The binder sits over a mixed surface on an EthD domain-containing protein from the fungus Talaromyces. Part of that surface is a helix studded with acidic and basic side chains, and beside it lies a greasy patch built mostly from strands. The binder is an antibody Fv, so its heavy and light chains share the work. Every structure and every effect described here was computed by a prediction model; none was measured, and whether any of these designs really binds is unknown.

Target sequence: MPIQGLIIAYRKPGLSPAEFQTHYENNHVPILQRLAGDDFFLSHQRFYLSRGDGVPTPATIVLGGDQDFDYDALTIVTFKDKEHMDRFNAKTGSPEARQEIEADEERFVDRSKLKIVLFGDVKETVNEKV
Starting heavy and light chains: VH: EVQLVESGGGLVQPGGSLRLSCAASGFTLSSYAMSWVRQAPGKGLEWVSVIYSDGDTYYADSVKGRFTISRHNSKNTLYLQMNSLRAEDTAVYYCARDYESMDVWGQGTTVTVSS VL: DIVMTQSPSFLSASVGDRVTITCRASQGNGFLLIAWYQQKPGKAPKLLIYANNKLESGVPSRFSGSGSGTEFTLTISSLQPEDFATYYCQQDLSIPLITFGQGTKLEIK

The two are predicted to dock like this:
């Protein structure tokens, strides 16, 4: 059974949302891909908040308040099964791999706020007519 | 029902070799990750080795290069080949099936490495 | 490697007590999940809790797991005489892939 998780990431203080996104896309994901090789996630999907104009650059909120959307990215990850997740962790969990990953996180993420949770059942309804 | 039975333990001199077997019944062994876990007398649990369903293997540093995990799918049997045995390898050796975590364990087989 | 350290190493308690055993990982991995096992003298370990807080089938509901990051807890809400055993935590998701804590021996007064 696939294992899916949610990562909630907060930009490092001092970065703009654009700088955070650029680093995540161009630096961090490639590091994970290289270190994990064939055992990289089946999917690593990054959702960045839509933001309005101005300073600071606030999220475009449809419902709720600023405190509900104080993060910068939601990432949904997918492993094929527990064995796939174990192999990913084996390759990315060595002392050398951890040092590289954590050093890169310090460049763009507030690691004190980083949150990760696993999903249980994932249900989807698709409009087949559109 | 689902069962694991280890065999092949015994007394062996330092530097010797021994092969442990773990017979599985009630499930297809090659569909799961399978591990060896050992317990020295009066001590805690120590993971030794794992073979994943795709055949990839990993070893604890204390046994790497000396022990080899393998399986024979048609016999539904897991093996641990132990070479260059040392006194510190003396333990009860368990095999375990890994589904989420180690949900099925055998009764263990005892290996004693002594002059 | 991640070292799993259990606390306390020994615990003596009375029937009916609430018992807490703690397991700490030396470093966090983003996907660290742990399991808890019970082992009685002369017997193989028995799985109690997996994936931090999921109860294995057939395990009494007085057992529960909690925690995240580097600190995890096994709780027995009302200790029973049959709970005399040694308890081990285990990481499922790191290098080496499987590392056990040193164990906690629970003695019933």
């Amino acid at each position: 059974m696939p294992i899916q998780g949610l990562i909630i990431a907060y930009r490092k203080p001092g970065l703009s949302p654009a700088e955070f996104q650029t680093h995540y896309e161009n630096n961090h994901v490639p590091i994970l891909q290289r270190l994990a090789g064939d055992d990289f996630f089946l999917s690593h999907q990054r959702f960045y908040l839509s933001r309005g104009d101005g300073v600071p650059t606030p999220a475009t909120i449809v419902l709720g308040g600023d405190q509900d959307f104080d993060y910068d990215a939601l990432t949904i990850v997918t492993f094929k099964d527990k064995e796939h997740m174990d192999r990913f962790n084996a390759k990315t969990g060595s002392p050398e791999a951890r040092q590289e990953i954590e050093a890169d996180e310090e460049r763009f993420v507030d690691r004190s706020k980083l949150k990760i949770v696993l999903f249980g059942d994932v249900k989807e309804t698709v409009n087949e007519k559109v | 029902e689902v069962q694991l039975v280890e065999s092949g333990g015994g007394l062996v001199q330092p530097g010797g070799s021994l092969r442990l077997s773990c017979a599985a019944s009630g499930f297809t062994l090659s569909s799961y990750a399978m591990s060896w876990v050992r317990q020295a007398p009066g001590k805690g649990l120590e993971w030794v080795s794992v073979i994943y369903s795709d055949g990839d293997t990993y070893y604890a540093d204390s046994v790497k290069g000396r022990f080899t995990i393998s399986r024979h799918n048609s016999k539904n049997t897991l093996y641990l080949q132990m070479n260059s045995l040392r006194a510190e390898d003396t333990a009860v050796y368990y095999c375990a099936r890994d589904y989420e975590s180690m949900d099925v364990w055998g009764q263990g087989t005892t290996v004693t490495v002594s002059s | 490697d991640i070292v799993m350290t259990q606390s306390p190493s020994f615990l003596s308690a009375s029937v009916g007590d609430r018992v807490t055993i703690t397991c700490r990982a030396s470093q966090g991995n983003g996907f660290l999940l742990i399991a808890w096992y019970q082992q009685k003298p002369g017997k193989a370990p028995k799985l109690l809790i997996y994936a931090n807080n999921k109860l294995e089938s057939g395990v009494p509901s007085r057992f529960s797991g909690s925690g995240s990051g580097t600190e995890f807890t096994l709780t027995i809400s009302s200790l029973q005489p049959e709970d005399f055993a040694t308890y081990y935590c285990q990481q499922d998701l790191s290098i080496p892939l499987i590392t056990f804590g040193q164990g906690t021996k629970l003695e019933i007064k």

Binder residues carry the prefix H: or L: and are numbered sequentially along each chain, not by an antibody scheme. Residues without a prefix belong to the target.

In the starting model, the heavy chain worked mainly on the charged helix. The backbones of H:A33 and H:S53 hydrogen-bonded to E83, with a further hydrogen bond from H:S53 to the same residue. H:Y52 lay against E83 and D86, H:D54 formed a salt bridge with R87, and the backbone of H:E100 hydrogen-bonded to K82. The light chain covered the greasy patch: L:F31 nestled among F41, V77, F79, M85, F88 and I116, while L:L33 met L118. This design was the first current lead.

After H:Y58F, a mutation in CDR-H2, the predicted affinity for the target was about the same. The tyrosine had made only slight contact with R87, and the phenylalanine had no lasting contact at all. The mutation removed one hydroxyl from a side chain that was doing little, which probably explains the small effect. The lead did not change.

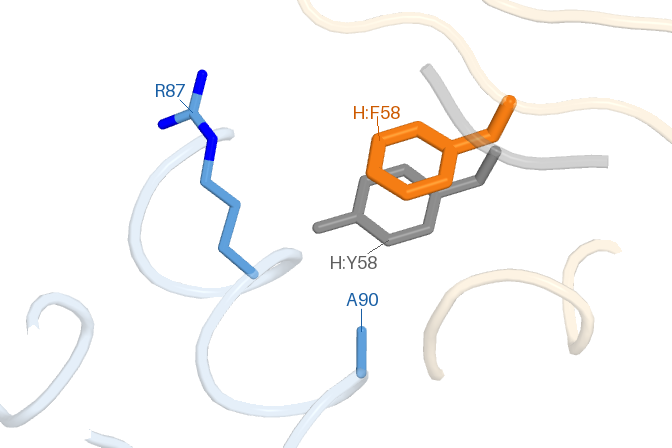
Close-up of H:Y58F near target residues R87 and A90, with the old side chain in gray, the new one in orange and the target's residues in blue. The close-ups each come from a single predicted structure, whose polar contacts are dashed; the text counts only contacts that most of the models share.

Making H:S53T + L:Q27G + L:L93D in this binder took predicted binding down. H:T53 kept both of the serine's hydrogen bonds to E83, and L:G27 kept only a faint touch on R98. In CDR-L3, L:L93 had brushed K82, M85, D86 and N89; the aspartate instead hydrogen-bonded to N89 through both backbone and side chain. Those new bonds did not rescue the mutant. A negative charge placed near D86 may have hurt, but the three mutations were not separated. The lead stayed as it was.

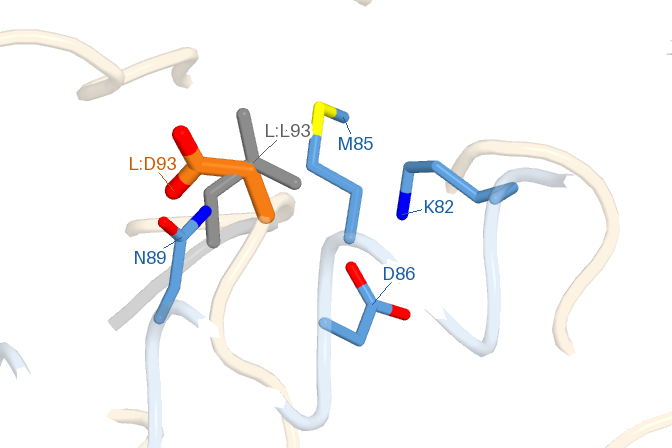
Close-up of L:L93D with target residues K82, M85, D86 and N89.

Next to the current lead, the H:Y52F mutant was predicted to bind the target better. This CDR-H2 side chain had rested on E83 and D86; as phenylalanine it still did, and it reached R87 too. H:Y58 also came to rest on A90, while H:D54 and H:D56 ended up near D39, a like charge that should not help. Losing the hydroxyl probably let the ring sit more comfortably against the helix. H:Y52F was carried forward in the new lead.

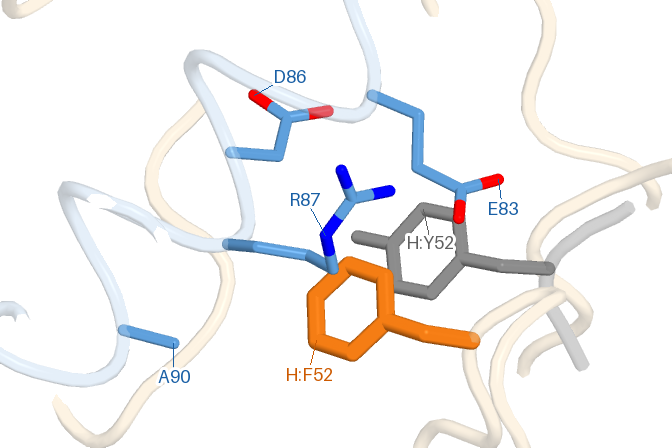
Close-up of H:Y52F with target residues E83, D86, R87 and A90.

After L:L93I, the predicted affinity for the target was about the same as the lead's. In this lead L:L93 lay against N89, and the isoleucine did likewise. The two side chains are equally greasy and nearly the same size, so a small effect is unsurprising. The leucine stayed.

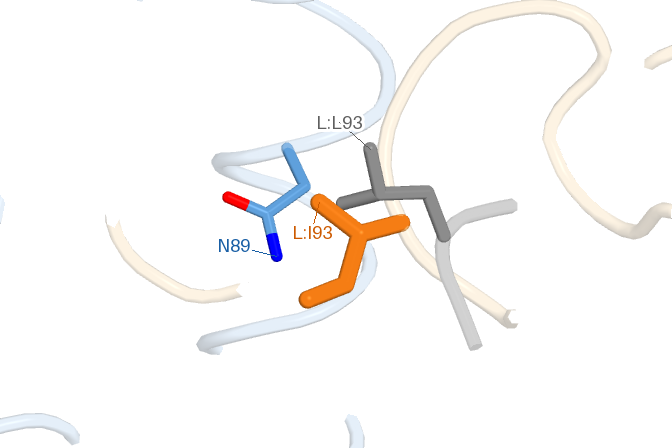
Close-up of L:L93I beside target residue N89.

Putting H:D56W + L:F31D + L:I95W into this binder made predicted binding go down sharply. The model no longer placed the binder with any confidence, so the new side chains have no contacts worth reading. Before the change, H:D56 sat near D39, L:I95 only grazed A90, G93 and S94, and L:F31 filled the greasy patch. A charged aspartate is a poor match for that patch and may have contributed, but the two tryptophans arrived with it and the blame cannot be divided. None of the three was kept.

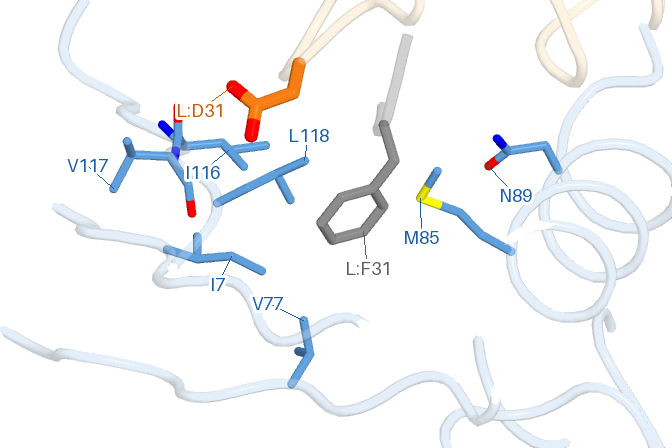
Close-up of L:F31D, laid onto the earlier design's pose, with target residues I7, V77, M85, N89, I116, V117 and L118.

Next to the current lead, the L:G30M + L:L93F + L:L97V mutant was predicted to bind the target better. In CDR-L1, L:G30 had scarcely met R98 and I116, whereas the methionine settled on I116. In CDR-L3, L:F93 lay against D86 where the leucine had used N89. L:V97, like the leucine before it, had no steady contact. A hydrogen bond from L:N29 to E102 disappeared. The extra greasy surface on I116 may have helped, but the gain belongs to the trio. All three mutations joined H:Y52F in the new lead.

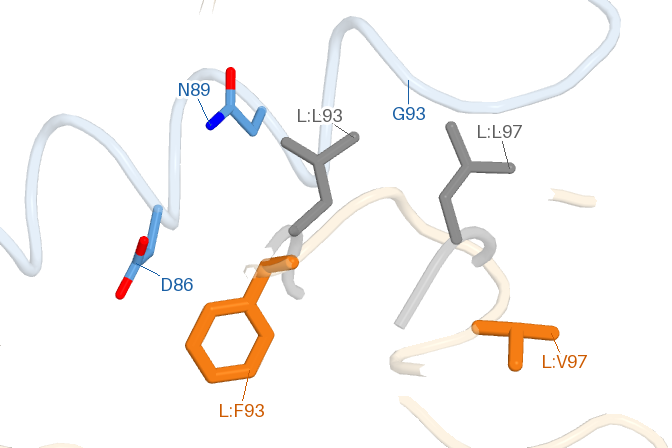
Close-up of L:L93F and L:L97V with target residues D86, N89 and G93.

After H:Y32K + H:Y58W + L:F93T, the predicted affinity for the target was lower. H:K32, in CDR-H1, touched E83 as lightly as the tyrosine had, and H:W58 still lay on A90. The clearest shift was at L:93, where the small threonine met N89 instead of D86. Losing the broad aromatic ring there is a possible cause, though the other two mutations cannot be ruled out. The lead was unchanged.

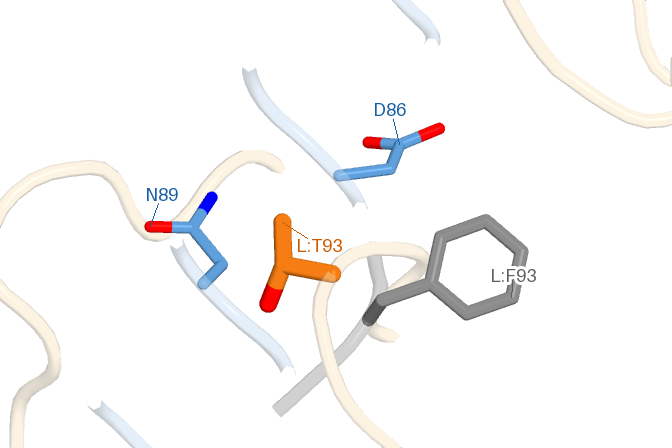
Close-up of L:F93T with target residues D86 and N89.

Swapping in L:F31M left predicted binding roughly where it was. The phenylalanine had touched six residues of the greasy patch; the methionine kept only F79 and M85. On contacts alone a loss might have been expected, and the model does not show why none appeared. Methionine is also large and greasy, which may be enough here. The lead kept its phenylalanine.

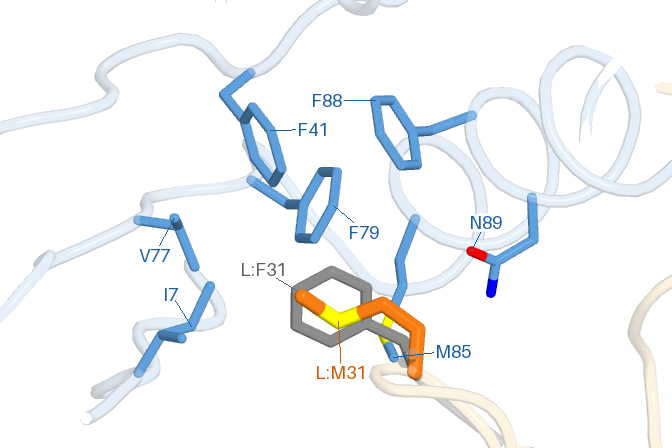
Close-up of L:F31M with target residues I7, F41, V77, F79, M85, F88 and N89.

Next to the current lead, the H:A33F mutant was predicted to bind the target far worse. H:A33, in CDR-H1, had combined a backbone hydrogen bond to E83 with close packing on it. The phenylalanine packed on E83 and D86, but that backbone bond vanished, as did the one from H:S53, and H:F52 came away from D86. The larger side chain probably crowded its neighbors out of place. The alanine stayed.

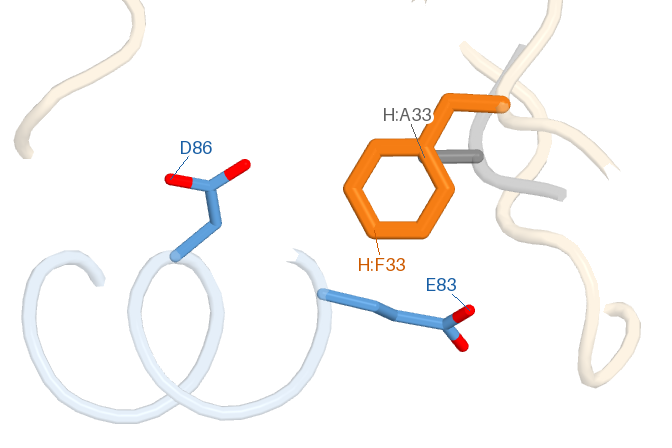
Close-up of H:A33F with target residues E83 and D86.

After H:E100F, the predicted affinity for the target was lower. The backbone of this CDR-H3 residue still hydrogen-bonded to K82, and the new ring gained contact with I3 and K82. Elsewhere, H:A33 no longer packed on E83, nor L:F31 on M85. The mutation also removed a negative charge close to a lysine, which may be part of the cost. The glutamate stayed in the lead.

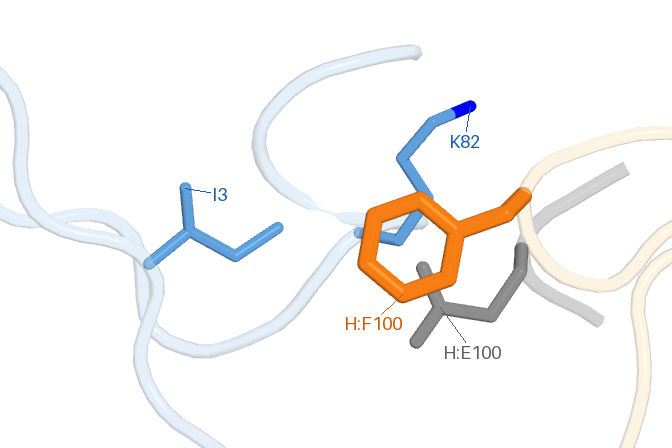
Close-up of H:E100F with target residues I3 and K82.

Changing the serine in CDR-H2 by H:S53L made predicted binding drop steeply. The backbone hydrogen bond to E83 survived, but the second one was gone, since a leucine side chain cannot form it. The leucine lay against E83 instead, and H:A33 lost both its backbone bond to E83 and its packing there. A bulky, greasy side chain appears to be a poor partner for this acidic residue. The lead stood.

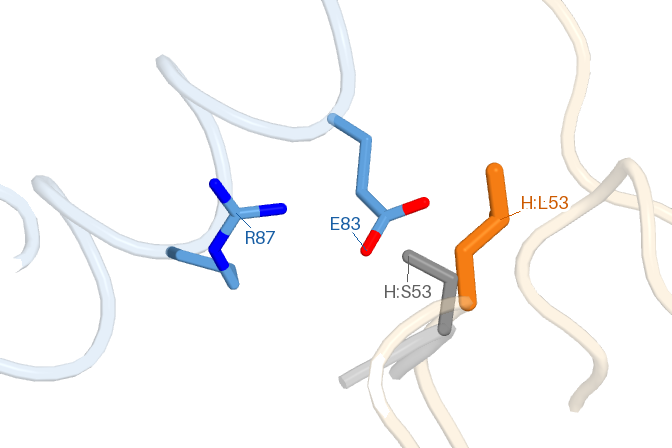
Close-up of H:S53L with target residues E83 and R87.

Next to the current lead, the H:Y32H mutant was predicted to bind the target about equally well. Tyrosine and histidine alike only grazed E83. Elsewhere, H:D56 gained a salt bridge with K91 while L:F93 lost its packing on D86, shifts that may have offset each other. The tyrosine was retained.

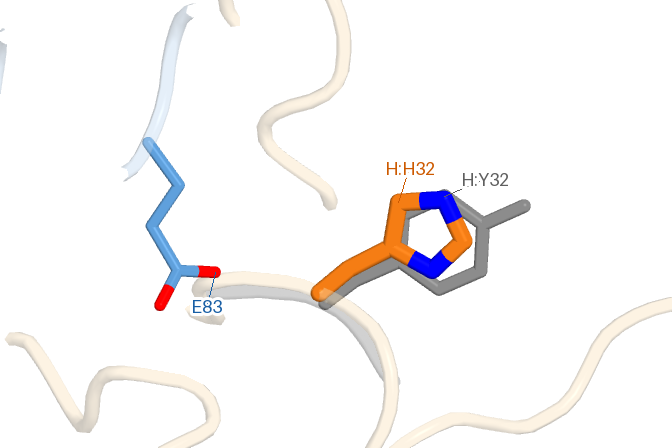
Close-up of H:Y32H near target residue E83.

After L:F93Y, the predicted affinity for the target was about the same. The tyrosine kept the aromatic ring and its place against D86. Around it, H:D56 paired with K91 and L:I95 met R98, while H:A33 lost packing on E83 and L:L33 on L118. The added hydroxyl brought no clear benefit. The lead kept L:F93.

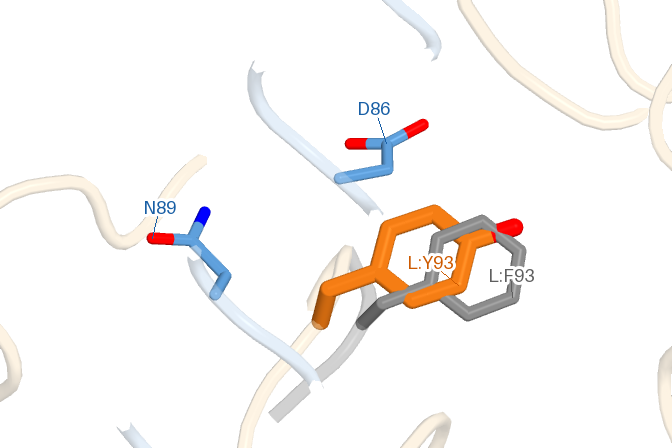
Close-up of L:F93Y with target residues D86 and N89.

Trimming a CDR-L1 side chain with L:N29G left predicted binding about level. The asparagine had only skimmed N89 and R98, and the glycine touched nothing steadily. With so little contact to lose, a small effect makes sense. The asparagine stayed.

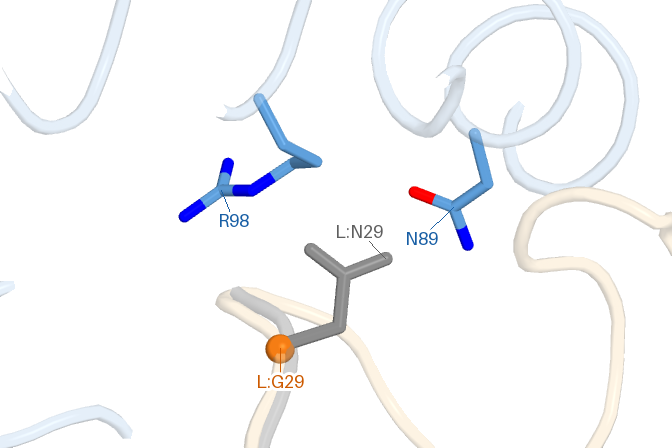
Close-up of L:N29G near target residues N89 and R98.

Next to the current lead, the H:Y58Q + L:D92T + L:P96A mutant was predicted to bind the target far worse. H:Q58 lost the tyrosine's contact with A90, and L:96 had no steady contact before or after. In CDR-L3, L:D92 had formed a salt bridge with K82 despite sitting near the like-charged D86; the threonine, which has no charge, barely met either. H:F52 also lost its packing on D86. The lost salt bridge is a likely cause, but this trio alone could not prove it. The lead held.

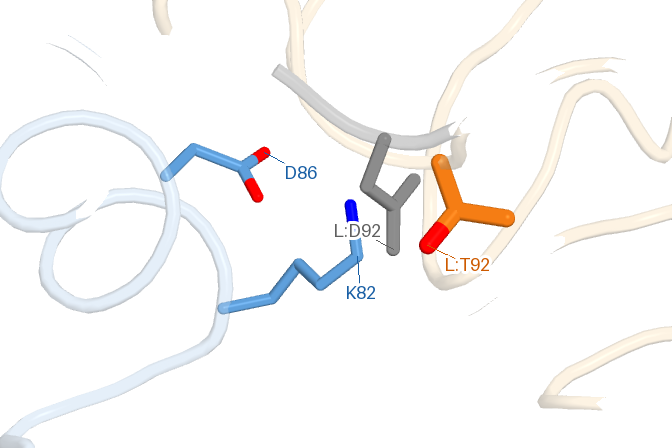
Close-up of L:D92T with target residues K82 and D86.

After L:D92V, made alone, the predicted affinity for the target was far lower. The valine kept only faint contact with K82, D86 and N89, and the salt bridge with K82 was gone. Relieving the like charge near D86 evidently did not make up for it. This single mutation indicates that the aspartate itself matters. It was not carried forward.

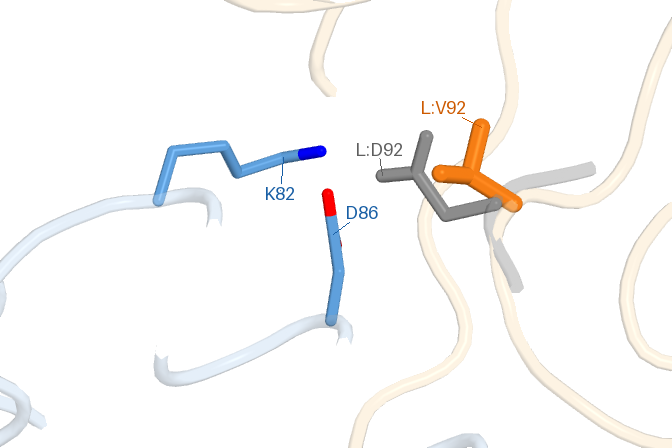
Close-up of L:D92V with target residues K82 and D86.

The best design overall was therefore the lead carrying H:Y52F + L:G30M + L:L93F + L:L97V, predicted to bind far better than the starting design.

Final heavy and light chains: VH: EVQLVESGGGLVQPGGSLRLSCAASGFTLSSYAMSWVRQAPGKGLEWVSVIFSDGDTYYADSVKGRFTISRHNSKNTLYLQMNSLRAEDTAVYYCARDYESMDVWGQGTTVTVSS VL: DIVMTQSPSFLSASVGDRVTITCRASQGNMFLLIAWYQQKPGKAPKLLIYANNKLESGVPSRFSGSGSGTEFTLTISSLQPEDFATYYCQQDFSIPVITFGQGTKLEIK

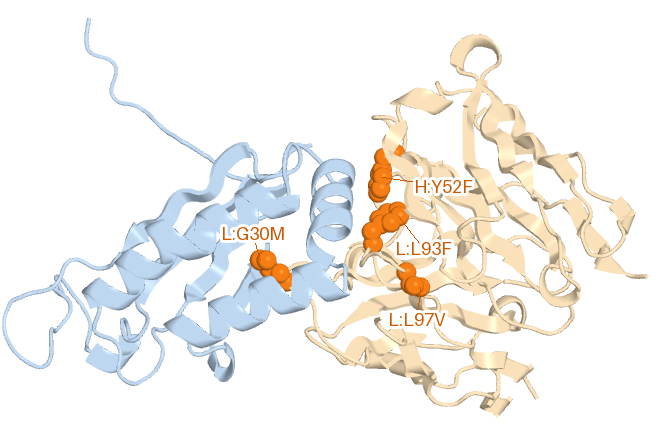
The whole final complex, with the target in pale blue, the binder in pale orange and the side chains that differ from the start shown as orange spheres.

For this target, the predictions favor a binder that grips the charged helix precisely and covers the greasy patch beside it. Around E83, keep H:33 small and H:53 a serine: phenylalanine at the first and leucine at the second were each very costly alone. Threonine at H:53 kept the hydrogen bonds but was tried only in a losing mixture, so it remains open. At H:52, phenylalanine was favored over tyrosine.

K82 wants acidic company. L:D92 is the clearest case, since both uncharged replacements went with large losses, one of them as a lone mutation. H:E100 is also worth keeping, at least over phenylalanine.

The patch around F79 and M85 wants a large, greasy side chain at L:31, where phenylalanine and methionine scored alike; aspartate there appeared only in a failed combination. Methionine at L:30 and phenylalanine at L:93 came in with a winning trio, so their separate worth is unproven. L:93 accepted leucine or isoleucine in one lead and phenylalanine or tyrosine in the next, while aspartate and threonine appeared only in losing mixtures.

H:32 and L:29 look more forgiving, as histidine and glycine respectively changed little. H:58 tolerated phenylalanine in the starting design, but its contact with A90 came later, so that freedom may not carry over. Above all, avoid bulk at H:33 and H:53, and avoid giving up the negative charge at L:92.